Student: Which surface of the target, a phage protein from Ligilactobacillus murinus, does this 71-residue minibinder cover?

Target: MNKKIFVREPYDMHILDEIGEQWAIVTLSDNNQERLFIGGVDFADDTEIGKDAIFANKTGSRKYYEIELALENIESIEVDN

Starting binder: MEKEENEARKLFRAVKYSNSARKIQTVINILKALFDKYEDNKEVQARAFRRRLQFKIQKLEIRLAEVLAAQ

Co-folded model of the target and the binder:
Amino acid sequence: MNKKIFVREPYDMHILDEIGEQWAIVTLSDNNQERLFIGGVDFADDTEIGKDAIFANKTGSRKYYEIELALENIESIEVDN
Amino acid sequence: MEKEENEARKLFRAVKYSNSARKIQTVINILKALFDKYEDNKEVQARAFRRRLQFKIQKLEIRLAEVLAAQ
Repeated sequence: MNKKIFVREPYDMHILDEIGEQWAIVTLSDNNQERLFIGGVDFADDTEIGKDAIFANKTGSRKYYEIELALENIESIEVDN
Repeated sequence: MEKEENEARKLFRAVKYSNSARKIQTVINILKALFDKYEDNKEVQARAFRRRLQFKIQKLEIRLAEVLAAQ
């Protein structure tokens, strides 16, 4: 069974750092799910959306991330190798 | 490494909307050097730092291309 991380305040940036470079099922607050290749977590001051966010892609690239997804909109992340 | 990430974040924020290709390229070079410095470090924190550096480099290379195209 893959590890499932619930994304709730206060955010554990260390545990979010551990899931980088892995495919995961991301469950959003509206219960929609997406399978994303996780790059990592970035800080609100550095993101395009101005919020703490994961950065990710749908291709598996380790060099290009087209998705920023705010932590406040995530319910859970489950690694799916 | 924490001091280096704080400095990298300051540099990134200083040039992310810049219209100066030279300033943007200078920061790209600095961030790439930091990435290379930690390339062989297998610790979770160092790998995460490299991934955040990679994402910043990506954003700055896109910005640089926009600035060059506008000249």

Tutor: It covers a largely acidic patch, including Asp17, Glu21, Asp42, Asp45, Asp46 and Glu68, mixed with the aromatics Phe43, Phe55, Tyr64 and Tyr65. The binder's third helix makes most of the contacts, helped by its first. All structures and binding effects here come from computer models and their evaluation, not from measurement.

Student: What does N19D do?

Tutor: Predicted affinity is about the same. Neither asparagine nor aspartate at this binder loop position keeps in contact with the target. The starting design remains the running best.

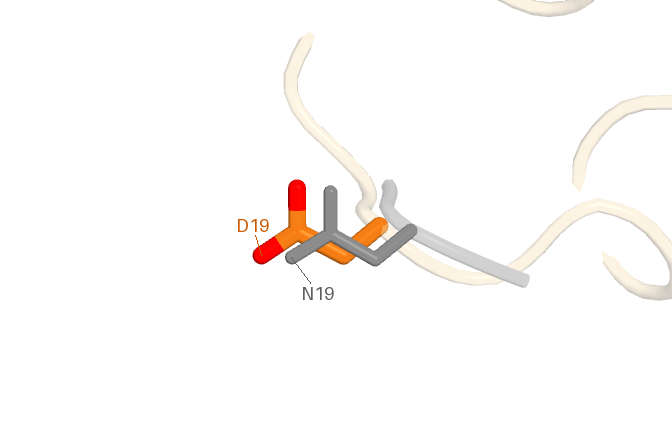
N19D, with no target residue near enough to draw; close-ups show old side chains gray, new ones orange and target residues blue. The close-ups each come from a single predicted structure, whose polar contacts are dashed; the text goes by what most predictions agree on, which may be fewer bonds.

Student: And F55M, in the binder's third helix?

Tutor: It lowers predicted affinity. The binder's Phe55 rests against the target's Phe55, Tyr65 and Glu68. Methionine keeps the aromatic partners but loses Glu68, and nearby backbone hydrogen bonds shift. A flat ring probably fills this site better than a flexible chain.

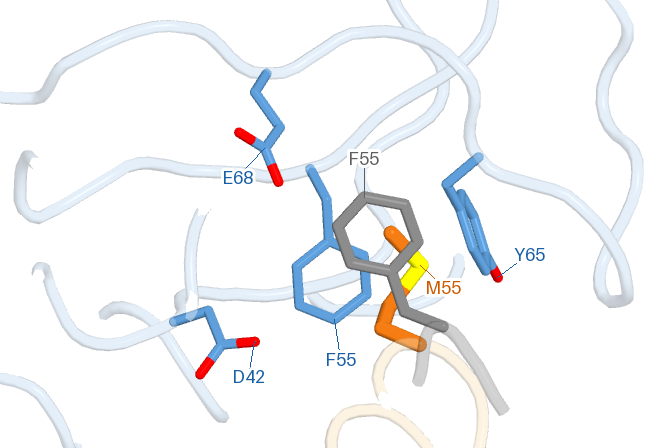
F55M beside target Asp42, Phe55, Tyr65 and Glu68.

Student: What about Q54P, next door?

Tutor: Predicted affinity is lower. Binder Gln54 hydrogen-bonds to the backbone of target Lys63, whereas proline only grazes Arg62 and Lys63. Proline may also distort the helix, which could explain why binder Val44 loses its contacts.

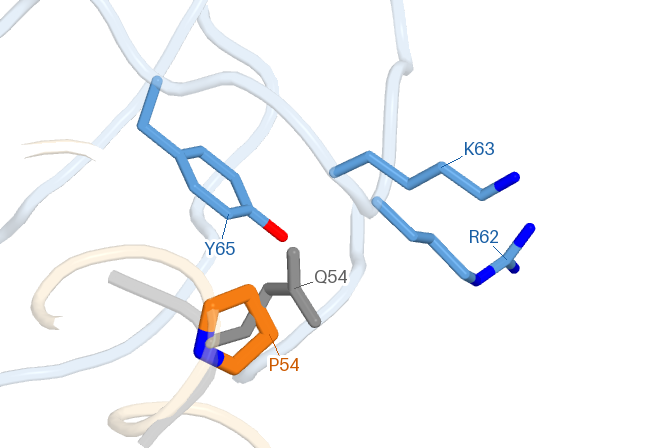
Q54P beside target Arg62, Lys63 and Tyr65.

Student: How does R52V fare?

Tutor: This variant has lower predicted affinity. Arg52, on the binder's third helix, forms a salt bridge with target Asp17, hydrogen-bonds to Val41's backbone and lies against Asp42, Phe43 and Phe55. Short, uncharged valine retains only the Phe55 contact.

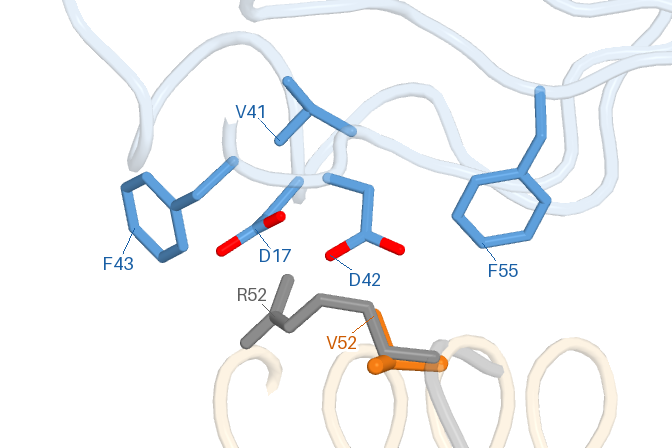
R52V among target Asp17, Val41, Asp42, Phe43 and Phe55.

Student: What happens with the neighbouring change R51E?

Tutor: Predicted affinity is higher, making this the running best. Binder Arg51's hydrogen bonds to the backbone of target Asp17 and Gly39 disappear. Glutamate still touches Glu21, Gly39 and Phe55, but brings a like charge near Glu21, so the contacts don't readily explain the gain. Binder Arg47 now meets Glu21, which may help.

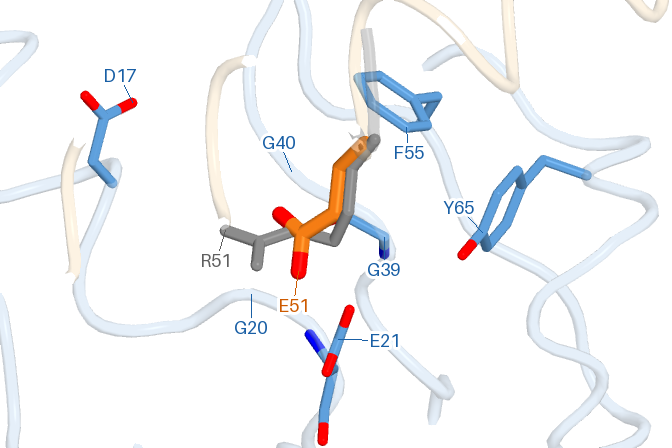
R51E with nearby target residues, including Asp17, Glu21, Gly39 and Phe55.

Student: With Glu51 in place, what does A48H do?

Tutor: Predicted affinity is far lower. The binder's small Ala48, on the third helix, sits against target Asp17, and with histidine no reliable bound arrangement emerges. There is probably too little room for a ring.

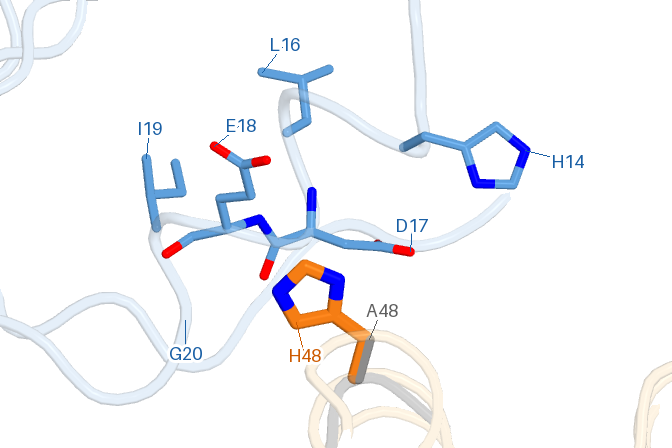
A48H overlaid on the earlier design's pose, near target Asp17, Glu18 and their neighbours.

Student: And K56L, on the same helix?

Tutor: That gives much lower predicted affinity. Binder Lys56 forms salt bridges with target Asp42 and Asp46, while the leucine variant cannot be placed with confidence. Leucine presumably leaves those acids short of a positive partner.

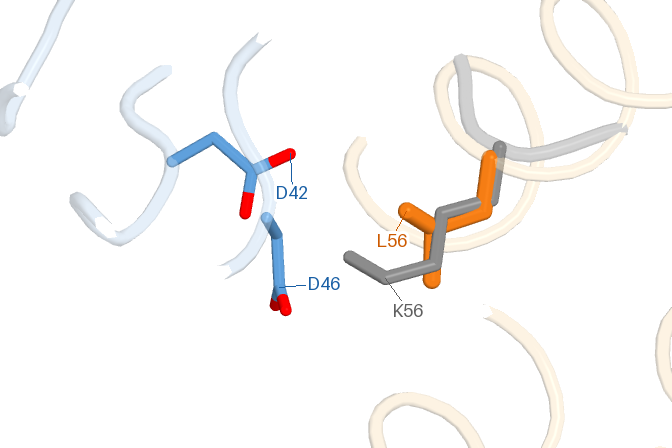
K56L overlaid on the earlier design's pose, beside target Asp42 and Asp46.

Student: What about F12Q, in the first helix?

Tutor: Predicted affinity is far lower. Binder Phe12 lies against target Asp46, and with glutamine the binding geometry becomes uncertain. That contact alone hardly explains so large an effect; the ring may also brace the binder's helices.

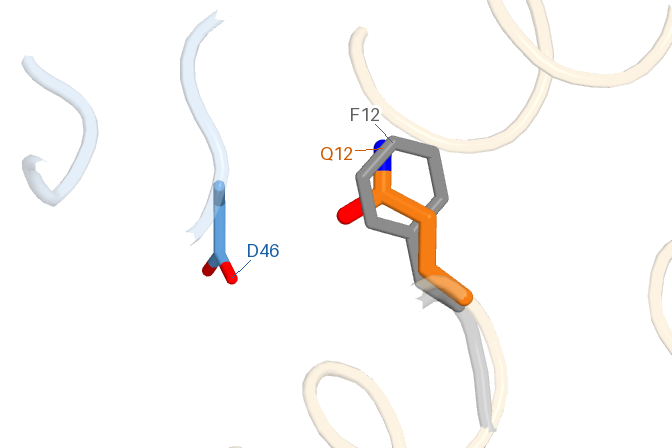
F12Q overlaid on the earlier design's pose, beside target Asp46.

Student: How does E51Y turn out?

Tutor: It comes out far lower in predicted affinity. Tyrosine keeps glutamate's target partners and adds Gly20, but binder Arg47 loses Glu21, and binder Gln54 loses its hydrogen bond to Lys63. The rigid ring may push the helix out of position.

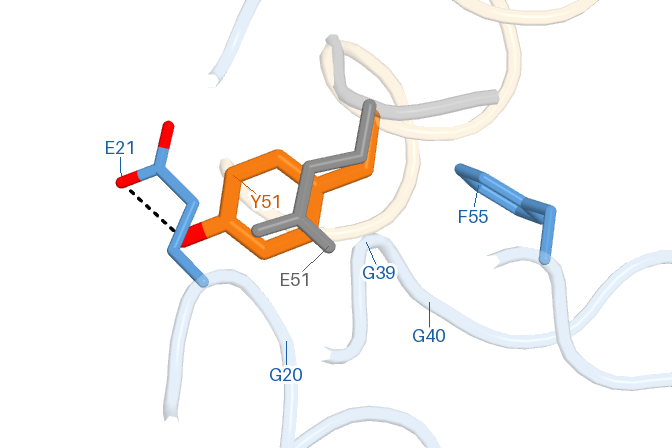
E51Y beside target Gly20, Glu21, Gly39, Gly40 and Phe55.

Student: What does F55V do to the binder?

Tutor: It leaves predicted affinity far lower. The ring that meets target Phe55, Tyr65 and Glu68 is gone, and the variant has no dependable placement. Valine is shorter than methionine and less suited to a helix, so being hydrophobic is apparently not enough here.

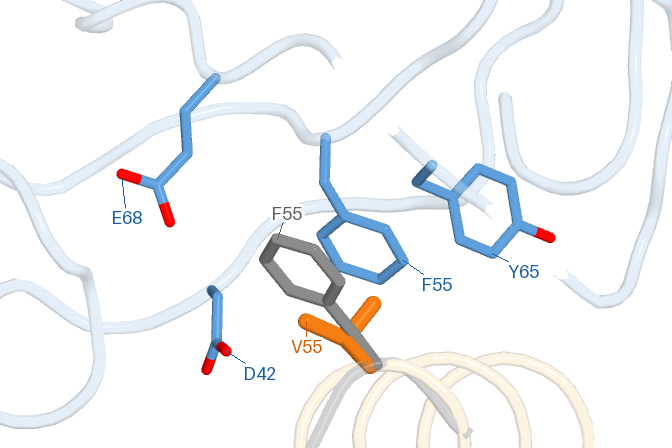
F55V overlaid on the earlier design's pose, beside target Asp42, Phe55, Tyr65 and Glu68.

Student: And E51N?

Tutor: Predicted affinity is far higher, and this becomes the running best. Binder Asn51 still touches target Glu21, Gly39 and Phe55, and adds hydrogen bonds to Glu21 and the Gly39 backbone. A compact, neutral amide seems to avoid both glutamate's repulsion and the bulk of arginine or tyrosine.

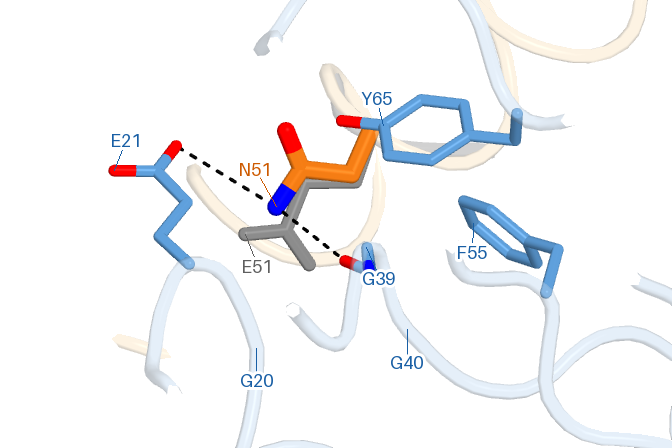
E51N with nearby target residues, including Glu21, Gly39 and Phe55.

Student: With Asn51 carried forward, what about K16R?

Tutor: Predicted affinity is higher, so the change joins the running best. Lys16, in a binder loop, only brushes target Asp45. Arginine hydrogen-bonds to the backbone of Asp45, Asp46 and Thr47 and forms a salt bridge with Glu48. Both side chains are positive, so the gain probably comes from arginine's broad tip, which can donate hydrogen bonds in several directions.

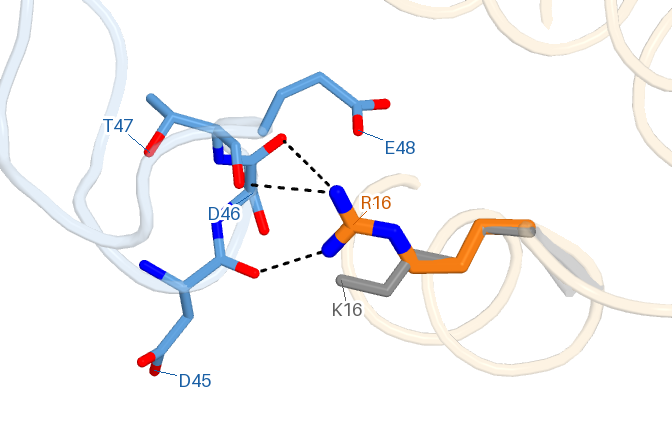
K16R beside target Asp45, Asp46, Thr47 and Glu48.

Student: How does R9E fare, in the first helix?

Tutor: This variant has far lower predicted affinity. Binder Arg9 rests on target Phe43 and Asp46 and forms a salt bridge with the latter. With glutamate, no convincing complex emerges, plausibly because attraction to Asp46 turns into repulsion.

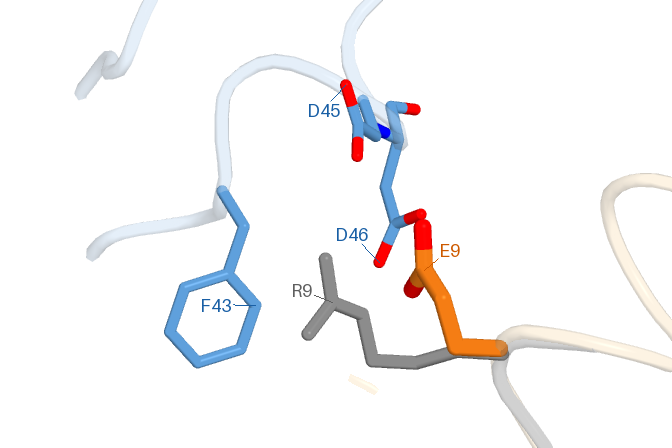
R9E overlaid on the earlier design's pose, beside target Phe43, Asp45 and Asp46.

Student: And R9Q?

Tutor: Predicted affinity is lower than for the running best. Glutamine makes only glancing contact with target Phe43 and Asp46, the salt bridge is lost, and binder Arg13 loses touch with target Asp45. The drop is milder than with glutamate, which fits losing an attraction without adding a repulsion.

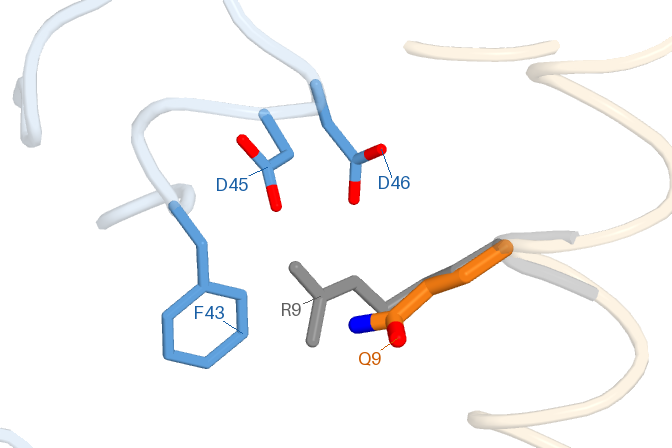
R9Q beside target Phe43, Asp45 and Asp46.

Student: What happens with I62K, in the third helix?

Tutor: Predicted affinity is essentially unchanged, and the running best keeps isoleucine. Binder Ile62 only skims target Tyr64, and lysine finds no lasting partner, so this edge position seems to contribute little.

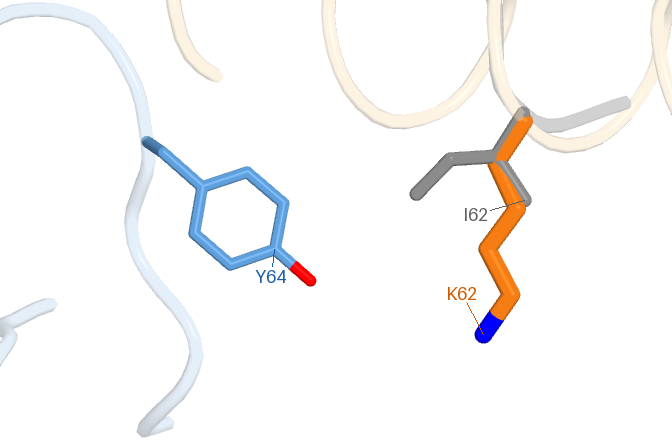
I62K near target Tyr64.

Student: What about F12H?

Tutor: The change lowers predicted affinity. Histidine still lies against target Asp46, and binder Arg9 and Lys59 gain contacts with target Asp45 and Glu48, respectively. However, binder Arg13 loses Asp45, and binder Arg16 loses its bonds to Thr47 and Glu48. A smaller, polar ring seems to replace phenylalanine only partly, though better than glutamine does.

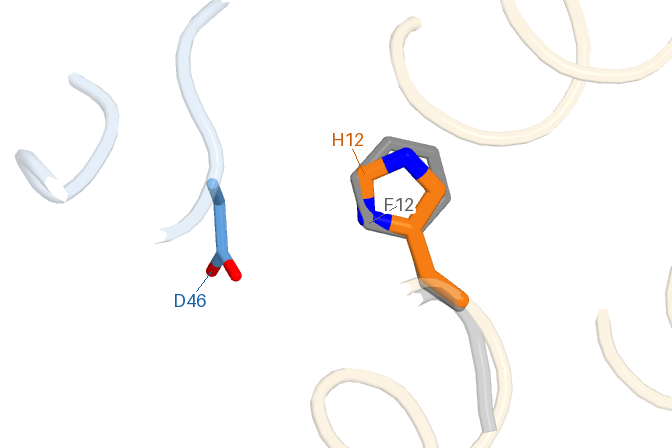
F12H beside target Asp46.

Student: Which design is best overall?

Tutor: The one carrying K16R and R51N, the latter reached by way of glutamate. Its predicted affinity is far higher than the starting design's, and its interface is modelled with confidence. In that model, binder Asn51 keeps its hydrogen bond to the target's Gly39 backbone but simply rests against Glu21.

Final binder: MEKEENEARKLFRAVRYSNSARKIQTVINILKALFDKYEDNKEVQARAFRNRLQFKIQKLEIRLAEVLAAQ

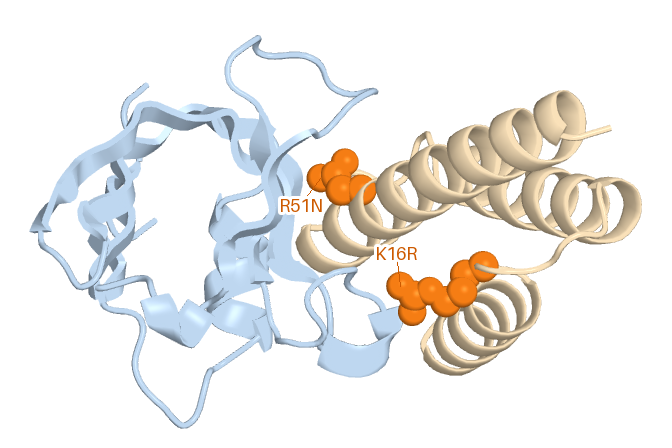
The whole final complex, with the target pale blue, the binder pale orange, and the changed side chains Arg16 and Asn51 as orange spheres.

Student: So what does this target want from a binder?

Tutor: The predictions favor positive side chains placed against particular target acids: binder Arg9 at Asp46, Arg52 at Asp17, and Lys56 at Asp42 and Asp46. At binder position 16 they favor arginine over lysine, reaching both Glu48 and the nearby target backbone. They also favor phenylalanine at binder positions 12 and 55, a small residue at 48, a hydrogen-bonding glutamine at 54, and a compact, neutral amide at 51, facing target Glu21 and Gly39.

They weigh against rings at binder positions 48 and 51, proline at 54, non-aromatic replacements for either phenylalanine, and removing or reversing the charges that form those salt bridges. The changes at binder positions 19 and 62, outside the main contact area, make little predicted difference.